A proline in a surface loop was the most distinctive residue of this site on PhnB, a protein from Actinomycetes: side chains from two helices of the starting 77-residue minibinder gathered around its ring. All structures and outcomes described here came from computation, and none was measured in an experiment.

The target sequence, possibly one domain of the protein: MNETATPSISPFLFCADVPASLDFAARAFGLAPDEPRPGPDGTVTHASARLGRHMVYFSAPHEDAMVPPKRLPALHALVMMYVADVDAVFEQARAAGATVEYPPTDMPYDRRECGVRDLDGHLWSIATPLPPGT

The starting design: SPTDAEVDEIERRMLRLFRAGSKNLAKVKALYDYTNKKYREAIAKGQSEKYKQALKDLLMIFGPSLARLQYRAAQAQ

Predicted structure:
Amino acid sequence: MNETATPSISPFLFCADVPASLDFAARAFGLAPDEPRPGPDGTVTHASARLGRHMVYFSAPHEDAMVPPKRLPALHALVMMYVADVDAVFEQARAAGATVEYPPTDMPYDRRECGVRDLDGHLWSIATPLPPGT
Amino acid sequence: SPTDAEVDEIERRMLRLFRAGSKNLAKVKALYDYTNKKYREAIAKGQSEKYKQALKDLLMIFGPSLARLQYRAAQAQ
């Protein structure tokens, strides 16, 4: 059994409306949704999507200590996502309704990067690598 | 070391400018550009990997904040 043979880290994002967050992530970021599993009452409170082999989970809060970022007084965390074409993904995210924090910018740390907020206010830093030392 | 002290001073100055708020955008940009100049010089001179990485880390920490401030300023025009 080698289910833990390849280490990984996956964010779990608290979302007010998991089906909406899943649809948004697919439209905005091109994430590939996994098939959602409805709960006993037919609602979907947990879902996941992929960028290649990497997983992102979306989960409805189930206790008071779990809140979406819009309920926080300040930014708590962000998700860094590397993509082949940040300009294309940025425009997809805008069209899907993302809030722009900053547009694609060539950064001196070897990537072209933007920042957008999703439906619940999670900050996504999206980047395409640039050649080092140019 | 002198390079460690330099990096620490740049970081302290940057943090003070951000605490002063967005009204200091021009000063934040100037210090960021200075930091980038030092980084490019460090690459060209073949300075230590530790020093180059420390400068790159500062650019990575403060870059998104500067880009956001610049974008907001442009939206307000």

That proline was the target's Pro108, contacted by the binder's Tyr32 and Asn36 from helix 2 and Leu59 from helix 3. Helix 3 supplied the rest of the interface. Its Lys56 and Met60 lay against the target's loop residue Tyr109, with Lys56 also forming a salt bridge to Asp110 and Met60 reaching Arg111. Further along, the helix met a target strand: Pro64 and Ala67 rested on Tyr102, Arg68 on Glu101, and Tyr71 on Val100, Tyr102 and the adjoining Pro103. Every mutation was made in the binder, and each variant was built from and compared with the baseline, the best design up to that point.

Variant 1 combined Met14Gln, Tyr32Phe and Thr35Val, and the modelled interaction got stronger. Only position 32, in helix 2, touched the target, and phenylalanine kept the tyrosine's contact with Pro108. A proline ring can sit against an aromatic face without needing a hydroxyl, which may explain why the swap was accommodated. Positions 14 and 35 had no lasting target contact, and the gain could not be assigned to one mutation. All three entered the baseline.

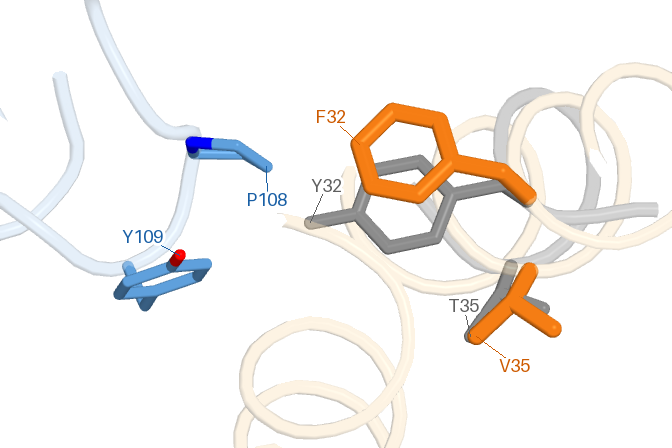
Tyr32Phe and Thr35Val near the target's Pro108 and Tyr109, with old side chains in gray, new ones in orange and target residues in blue. Each close-up shows one of several predicted models, with close polar atoms joined by dashes; a bond that most other predictions lack is treated as absent in the text.

Variant 2, with Lys56Leu and Met60Phe in helix 3, underperformed in silico. Leu56 still met the target's Tyr109 but lost the contact and salt bridge with Asp110. Phe60 also stayed on Tyr109, while exchanging Arg111 for Met80. Making this patch more hydrophobic had perhaps cost it the reach and flexibility of the original side chains. The baseline stood.

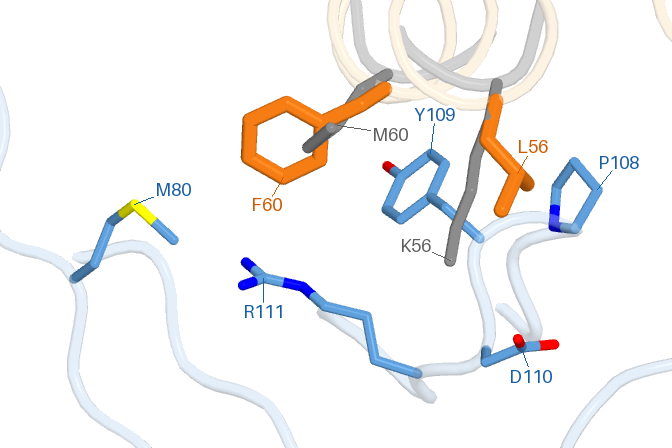
Met60Phe and Lys56Leu with the target's Met80, Pro108, Tyr109, Asp110 and Arg111.

The predicted effect of variant 3, Lys38Glu in helix 2 and Ala54Val in helix 3, was positive. Neither position engaged the target before or after, so the contacts did not explain the improvement. The salt bridge from the binder's Lys56 to the target's Asp110 even disappeared, suggesting that it was dispensable. Both mutations were carried forward.

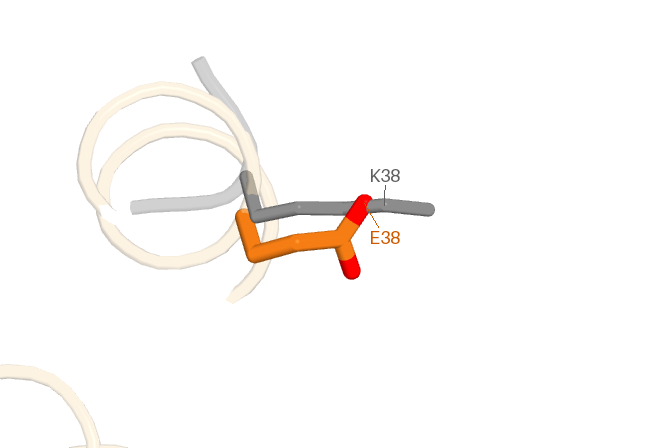
Lys38Glu, with no target residue close enough to be drawn.

Variant 4 introduced Arg16Lys, Ala30Lys and Ala74Glu, one in each helix, and left the modelled interaction essentially unchanged. Neither the old nor the new side chains made steady contact with the target, consistent with these positions tolerating charged residues. The mutations were not kept.

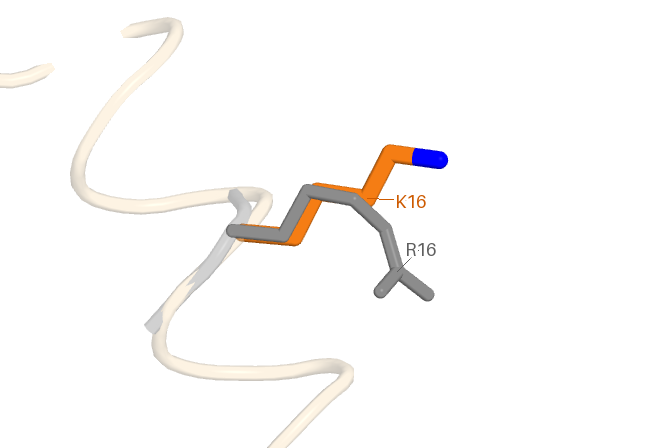
Arg16Lys, with no target residue near enough to appear.

With Lys56Ser and Met60Glu, variant 5 performed on a par with the baseline in silico. The short Ser56 only grazed the target's Tyr109, where lysine had lain against it. Glu60 preserved the methionine's contact with that ring and added a salt bridge to the target's Arg111. A loss at one position may have offset a gain at the other, or both may have mattered little. The baseline was retained.

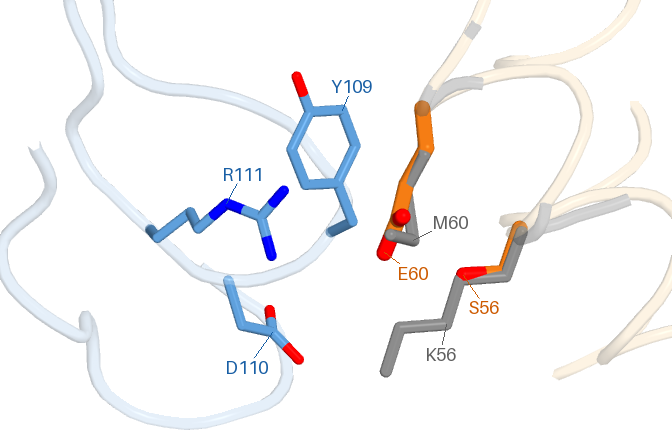
Met60Glu and Lys56Ser beside the target's Tyr109, Asp110 and Arg111.

Variant 6 paired Leu59Tyr with Tyr71Pro and was predicted to diminish binding sharply. No reliable pose was found, so the new contacts were unknown. Leu59 had rested on the target's Pro108, and Tyr71 had covered Val100, Tyr102 and Pro103. Proline removed that broad ring and tends to disrupt helices, while tyrosine at 59 may have been too large. Either could have been responsible, and both were discarded.

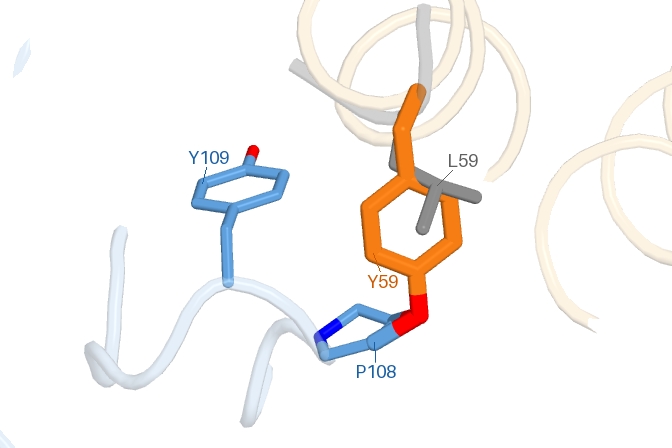
Leu59Tyr next to the target's Pro108 and Tyr109.

In variant 7, Leu59Val, Met60Glu and Pro64Phe made the modelled interaction much weaker. The original residues had contacted the target's Pro108, Tyr109 and Tyr102, respectively, but the variant could not be placed with confidence. Since Glu60 had been tolerated in variant 5, suspicion fell on the other two: valine shortened the reach at 59, and phenylalanine put a large ring where a compact one had sat.

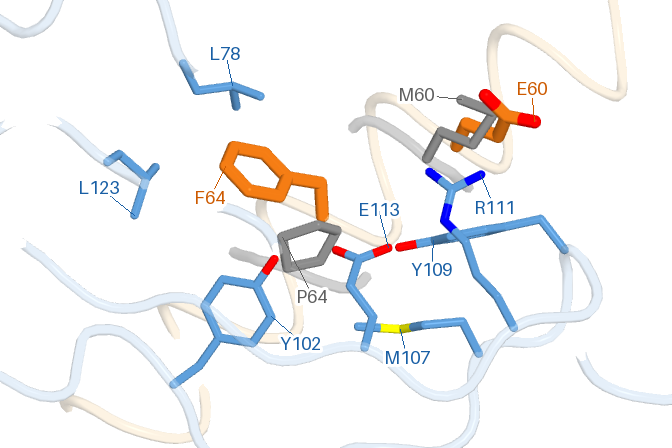
Pro64Phe and Met60Glu among target residues including Tyr102, Met107, Tyr109 and Arg111.

Variant 8 carried Phe32Leu, Met60Tyr and Ala67Ile, and it underperformed badly in silico. Its binding mode was unresolved. It removed an aromatic ring from beside the target's Pro108, stiffened the side chain facing Tyr109 and enlarged the one facing Tyr102. An alanine in contact with the target often marks a close approach of the backbone, so isoleucine may have lacked room, though its effect was not isolated.

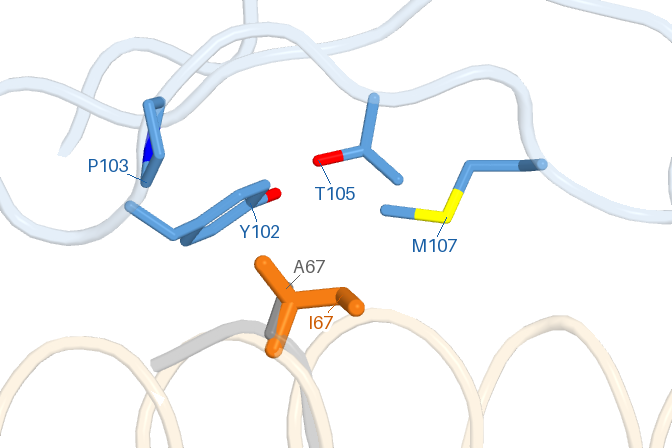
Ala67Ile facing the target's Tyr102, Pro103, Thr105 and Met107.

Leu59Trp and Arg68Asn, in variant 9, had a strongly negative predicted effect. The model offered no dependable arrangement of the complex. Tryptophan was far bulkier than the leucine that had fitted against the target's Pro108, and asparagine lacked both the length and the positive charge that suited arginine to the target's Glu101. Both ends of the interface could have suffered.

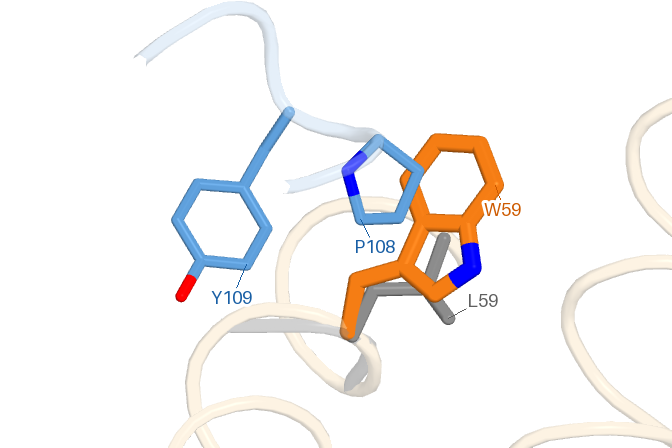
Leu59Trp alongside the target's Pro108 and Tyr109.

The modelled interaction became far weaker with Phe32Val and Leu59Ile, variant 10. Both original side chains had contacted the target's Pro108, and no trustworthy pose remained after their replacement. The new residues were still hydrophobic, but both branched next to the backbone, and valine was much smaller than phenylalanine. The fit around the proline therefore seemed to depend on shape as well as nonpolar character.

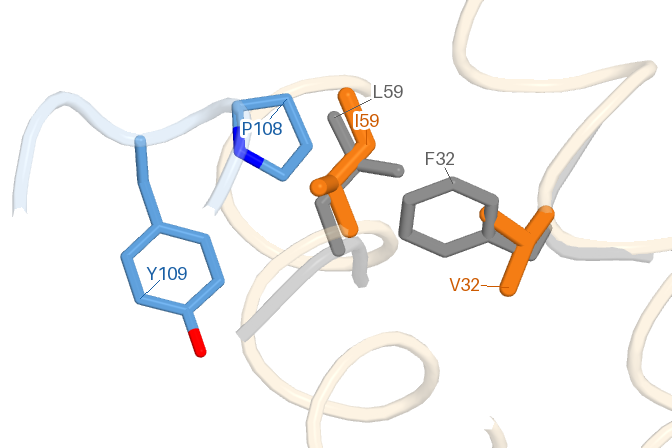
Leu59Ile and Phe32Val by the target's Pro108 and Tyr109.

Variant 11, Pro64Leu with Arg68Lys, was predicted to diminish binding severely. Pro64 had sat on the target's Tyr102 and Arg68 against Glu101, and the variant's position on the target was too uncertain to read. Lysine preserved the charge, if not the flat guanidinium group. Leucine was the more drastic change, since it replaced a ring suited to stacking on tyrosine and could have altered the course of helix 3.

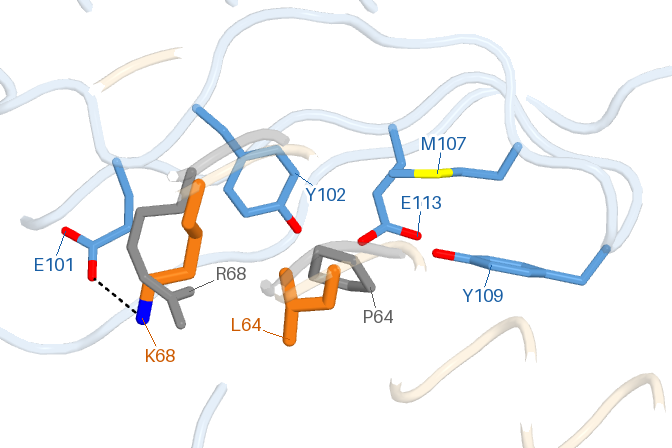
Pro64Leu and Arg68Lys with the target's Glu101, Tyr102, Met107, Tyr109 and Glu113.

Variant 12 brought together Asn36Leu, Pro64Val and Arg72Phe, and underperformed by a wide margin in silico. Leu36 kept the contact with the target's Pro108, and Val64 the one with Tyr102. However, the binder's Arg72, in helix 3, had formed a salt bridge with the target's Glu101, whereas Phe72 merely brushed Val100 and Glu101. The binder's Arg68 took over the bridge, but its Tyr71 lost contact with Tyr102. The helix may have settled less snugly on the strand.

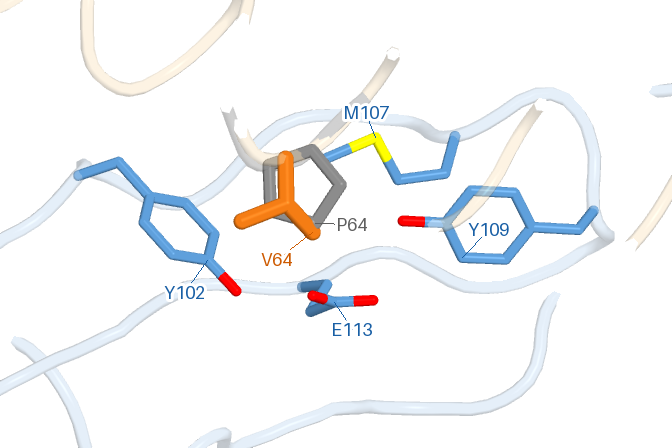
Pro64Val near the target's Tyr102, Met107, Tyr109 and Glu113.

For variant 13, comprising Phe32Leu, Tyr39Glu and Tyr71Phe, the predicted effect was negative. Leu32 no longer held the target's Pro108, and the binder's Asn36 lost that contact too. Position 39, in helix 2, only skimmed Pro108 with either side chain. Phe71 retained the target's Val100 and Pro103 but not Tyr102. New contacts from the binder's Pro64 to Tyr109 and Ala67 to Thr105 suggested a shifted fit that did not repay these losses.

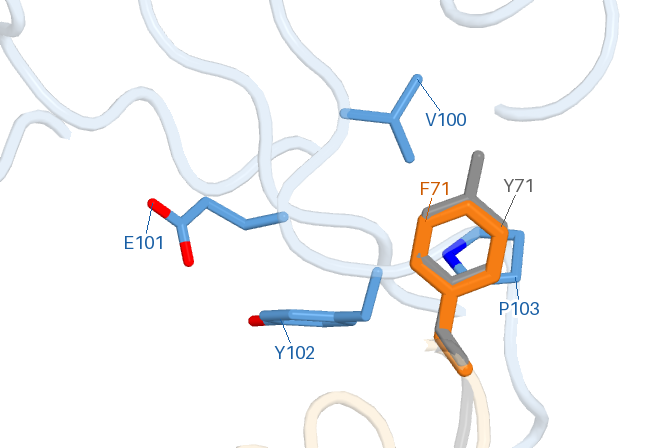
Tyr71Phe over the target's Val100, Glu101, Tyr102 and Pro103.

Tyr39Leu, Pro64Gln and Tyr71Trp made up variant 14, whose modelled interaction was greatly weakened. No convincing pose emerged. Tyr39 had been marginal at the target's Pro108, but Pro64 and Tyr71 had both rested on Tyr102. A flexible polar chain at 64 and a larger ring at 71 plausibly disturbed that shared surface. The baseline was still variant 3.

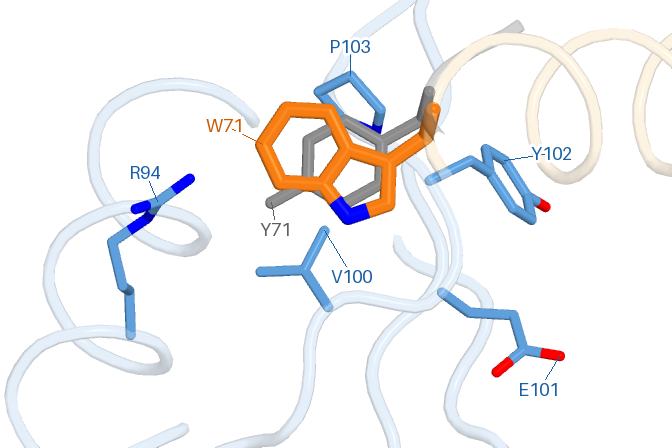
Tyr71Trp with the target's Arg94, Val100, Glu101, Tyr102 and Pro103.

Variant 15, Asp57Asn with Ser65Ala, was predicted to boost binding. Neither helix 3 position contacted the target steadily in either form, but the binder's Pro64 gained a contact with the target's Met107. Alanine favors helices more than serine does and may have helped seat the neighboring proline, while Asn57 removed a negative charge from a binder facing a partly acidic site. Their contributions were not separated, and both joined the baseline.

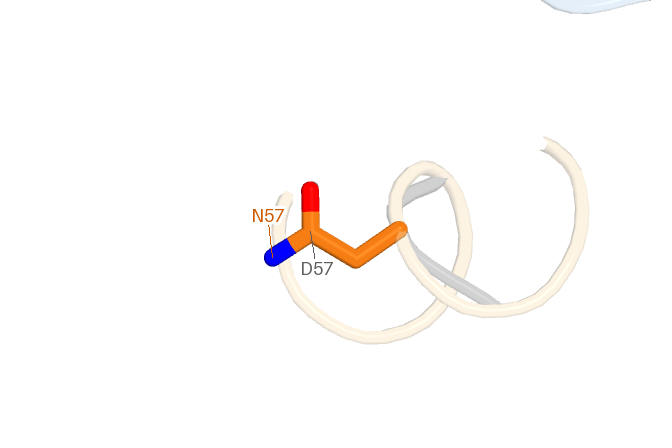
Asp57Asn, with no target residue within drawing range.

Variant 16 contained Tyr39Gln, Lys56Ile and Met60Phe, and the modelled interaction weakened. Gln39 grazed the target's Pro108 as tyrosine had, and Ile56 and Phe60 both remained on Tyr109, so the contacts gave no clear cause. The result did echo variant 2, which had also paired a branched hydrophobic residue at 56 with phenylalanine at 60. The baseline was unchanged.

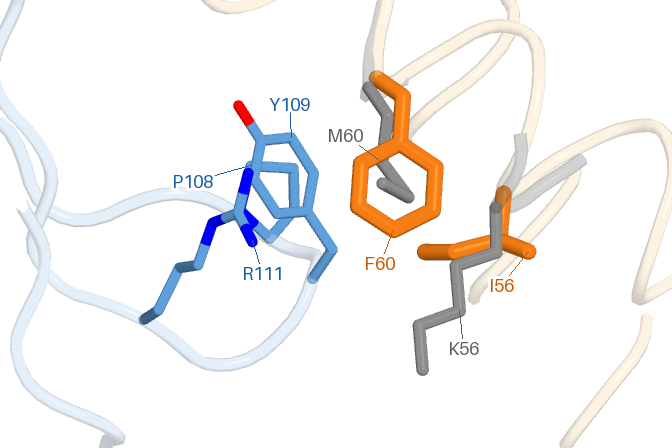
Met60Phe and Lys56Ile around the target's Pro108, Tyr109 and Arg111.

Asn36Ala and Tyr39Trp, both in helix 2, gave variant 17 a negative predicted effect. Trp39 turned a glancing contact into fuller packing against the target's Pro108 and Tyr109, while Ala36 lost the asparagine's contact with Pro108. Either the added ring did not make up for that loss or its bulk carried a cost of its own. Neither mutation was adopted.

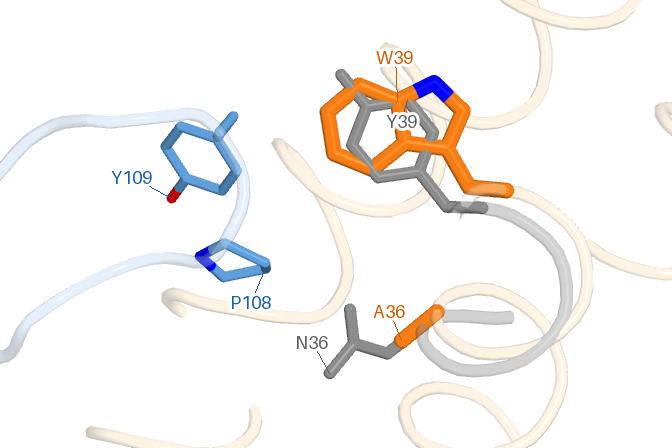
Tyr39Trp and Asn36Ala beside the target's Pro108 and Tyr109.

Variant 18, with Asn36Phe and Met60Leu, underperformed the baseline in silico. Phe36 still contacted the target's Pro108 and Leu60 still contacted Tyr109, leaving the decline unexplained by any change of partner. Possibly a small polar residue suited position 36, or an unbranched chain followed the tyrosine ring better at 60. The variant was set aside.

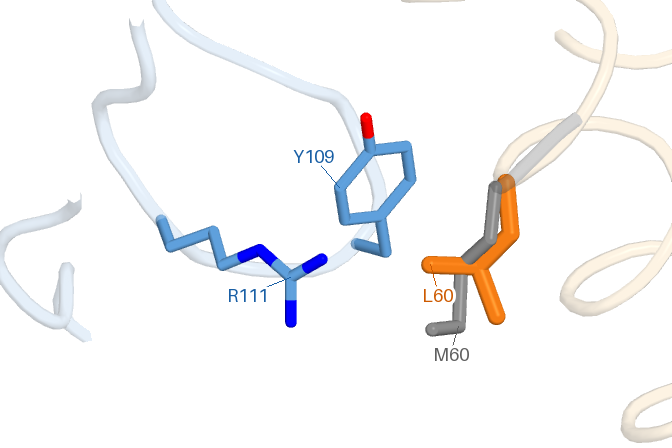
Met60Leu near the target's Tyr109 and Arg111.

Asn36Leu and Tyr71Leu, in variant 19, were predicted to diminish binding. Leu36 maintained the contact with the target's Pro108, but Leu71 reached only Pro103, giving up Val100 and Tyr102. Leucine apparently could not span the surface that tyrosine had covered, although position 36 may have shared the blame. These mutations were also dropped.

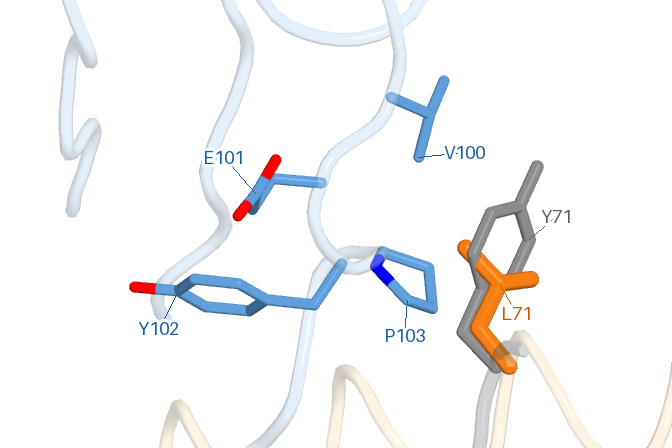
Tyr71Leu facing the target's Val100, Glu101, Tyr102 and Pro103.

The best design overall was variant 15, which far outperformed the starting design in silico and had a confidently predicted interface. It carried Met14Gln, Tyr32Phe, Thr35Val, Lys38Glu, Ala54Val, Asp57Asn and Ser65Ala.

Its sequence: SPTDAEVDEIERRQLRLFRAGSKNLAKVKALFDYVNKEYREAIAKGQSEKYKQVLKNLLMIFGPALARLQYRAAQAQ

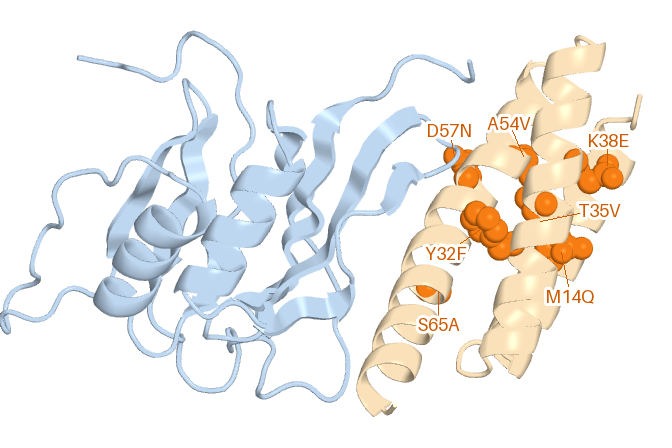
The final complex, with the target in pale blue, the binder in pale orange and the side chains that differ from the start as orange spheres.

Of the retained mutations, only Tyr32Phe contacted the target, so much of the predicted gain may have come indirectly. Because mutations were always made in groups, the preferences at individual positions remained inferences.

At the target's loop, the predictions favored surrounding Pro108 with an aromatic ring at binder position 32, asparagine at 36 and leucine at 59, which in the final design also reached Tyr109. They favored flexible, unbranched side chains against Tyr109, namely Lys56 and Met60, with Ser56 and Glu60 tolerated as a pair. Along the target's strand, they favored compact binder residues, Pro64 on Tyr102 and Met107 and Ala67 on Tyr102, followed by Tyr71 spanning Val100, Tyr102 and Pro103. The binder's Arg68 and Arg72 supplied positive charge at the target's Glu101.

The predictions argued against replacing the binder's Leu59 or Pro64, since every variant that did so fared far worse. They also disfavored variants with an aliphatic residue at 32, a hydrophobic one at 36, a branched or aromatic one at 60, or a substitute for Tyr71. Overall, they favored keeping the close fit to the target's Pro108 and Tyr102, avoiding added hydrophobic bulk at the interface, and refining the helices around it.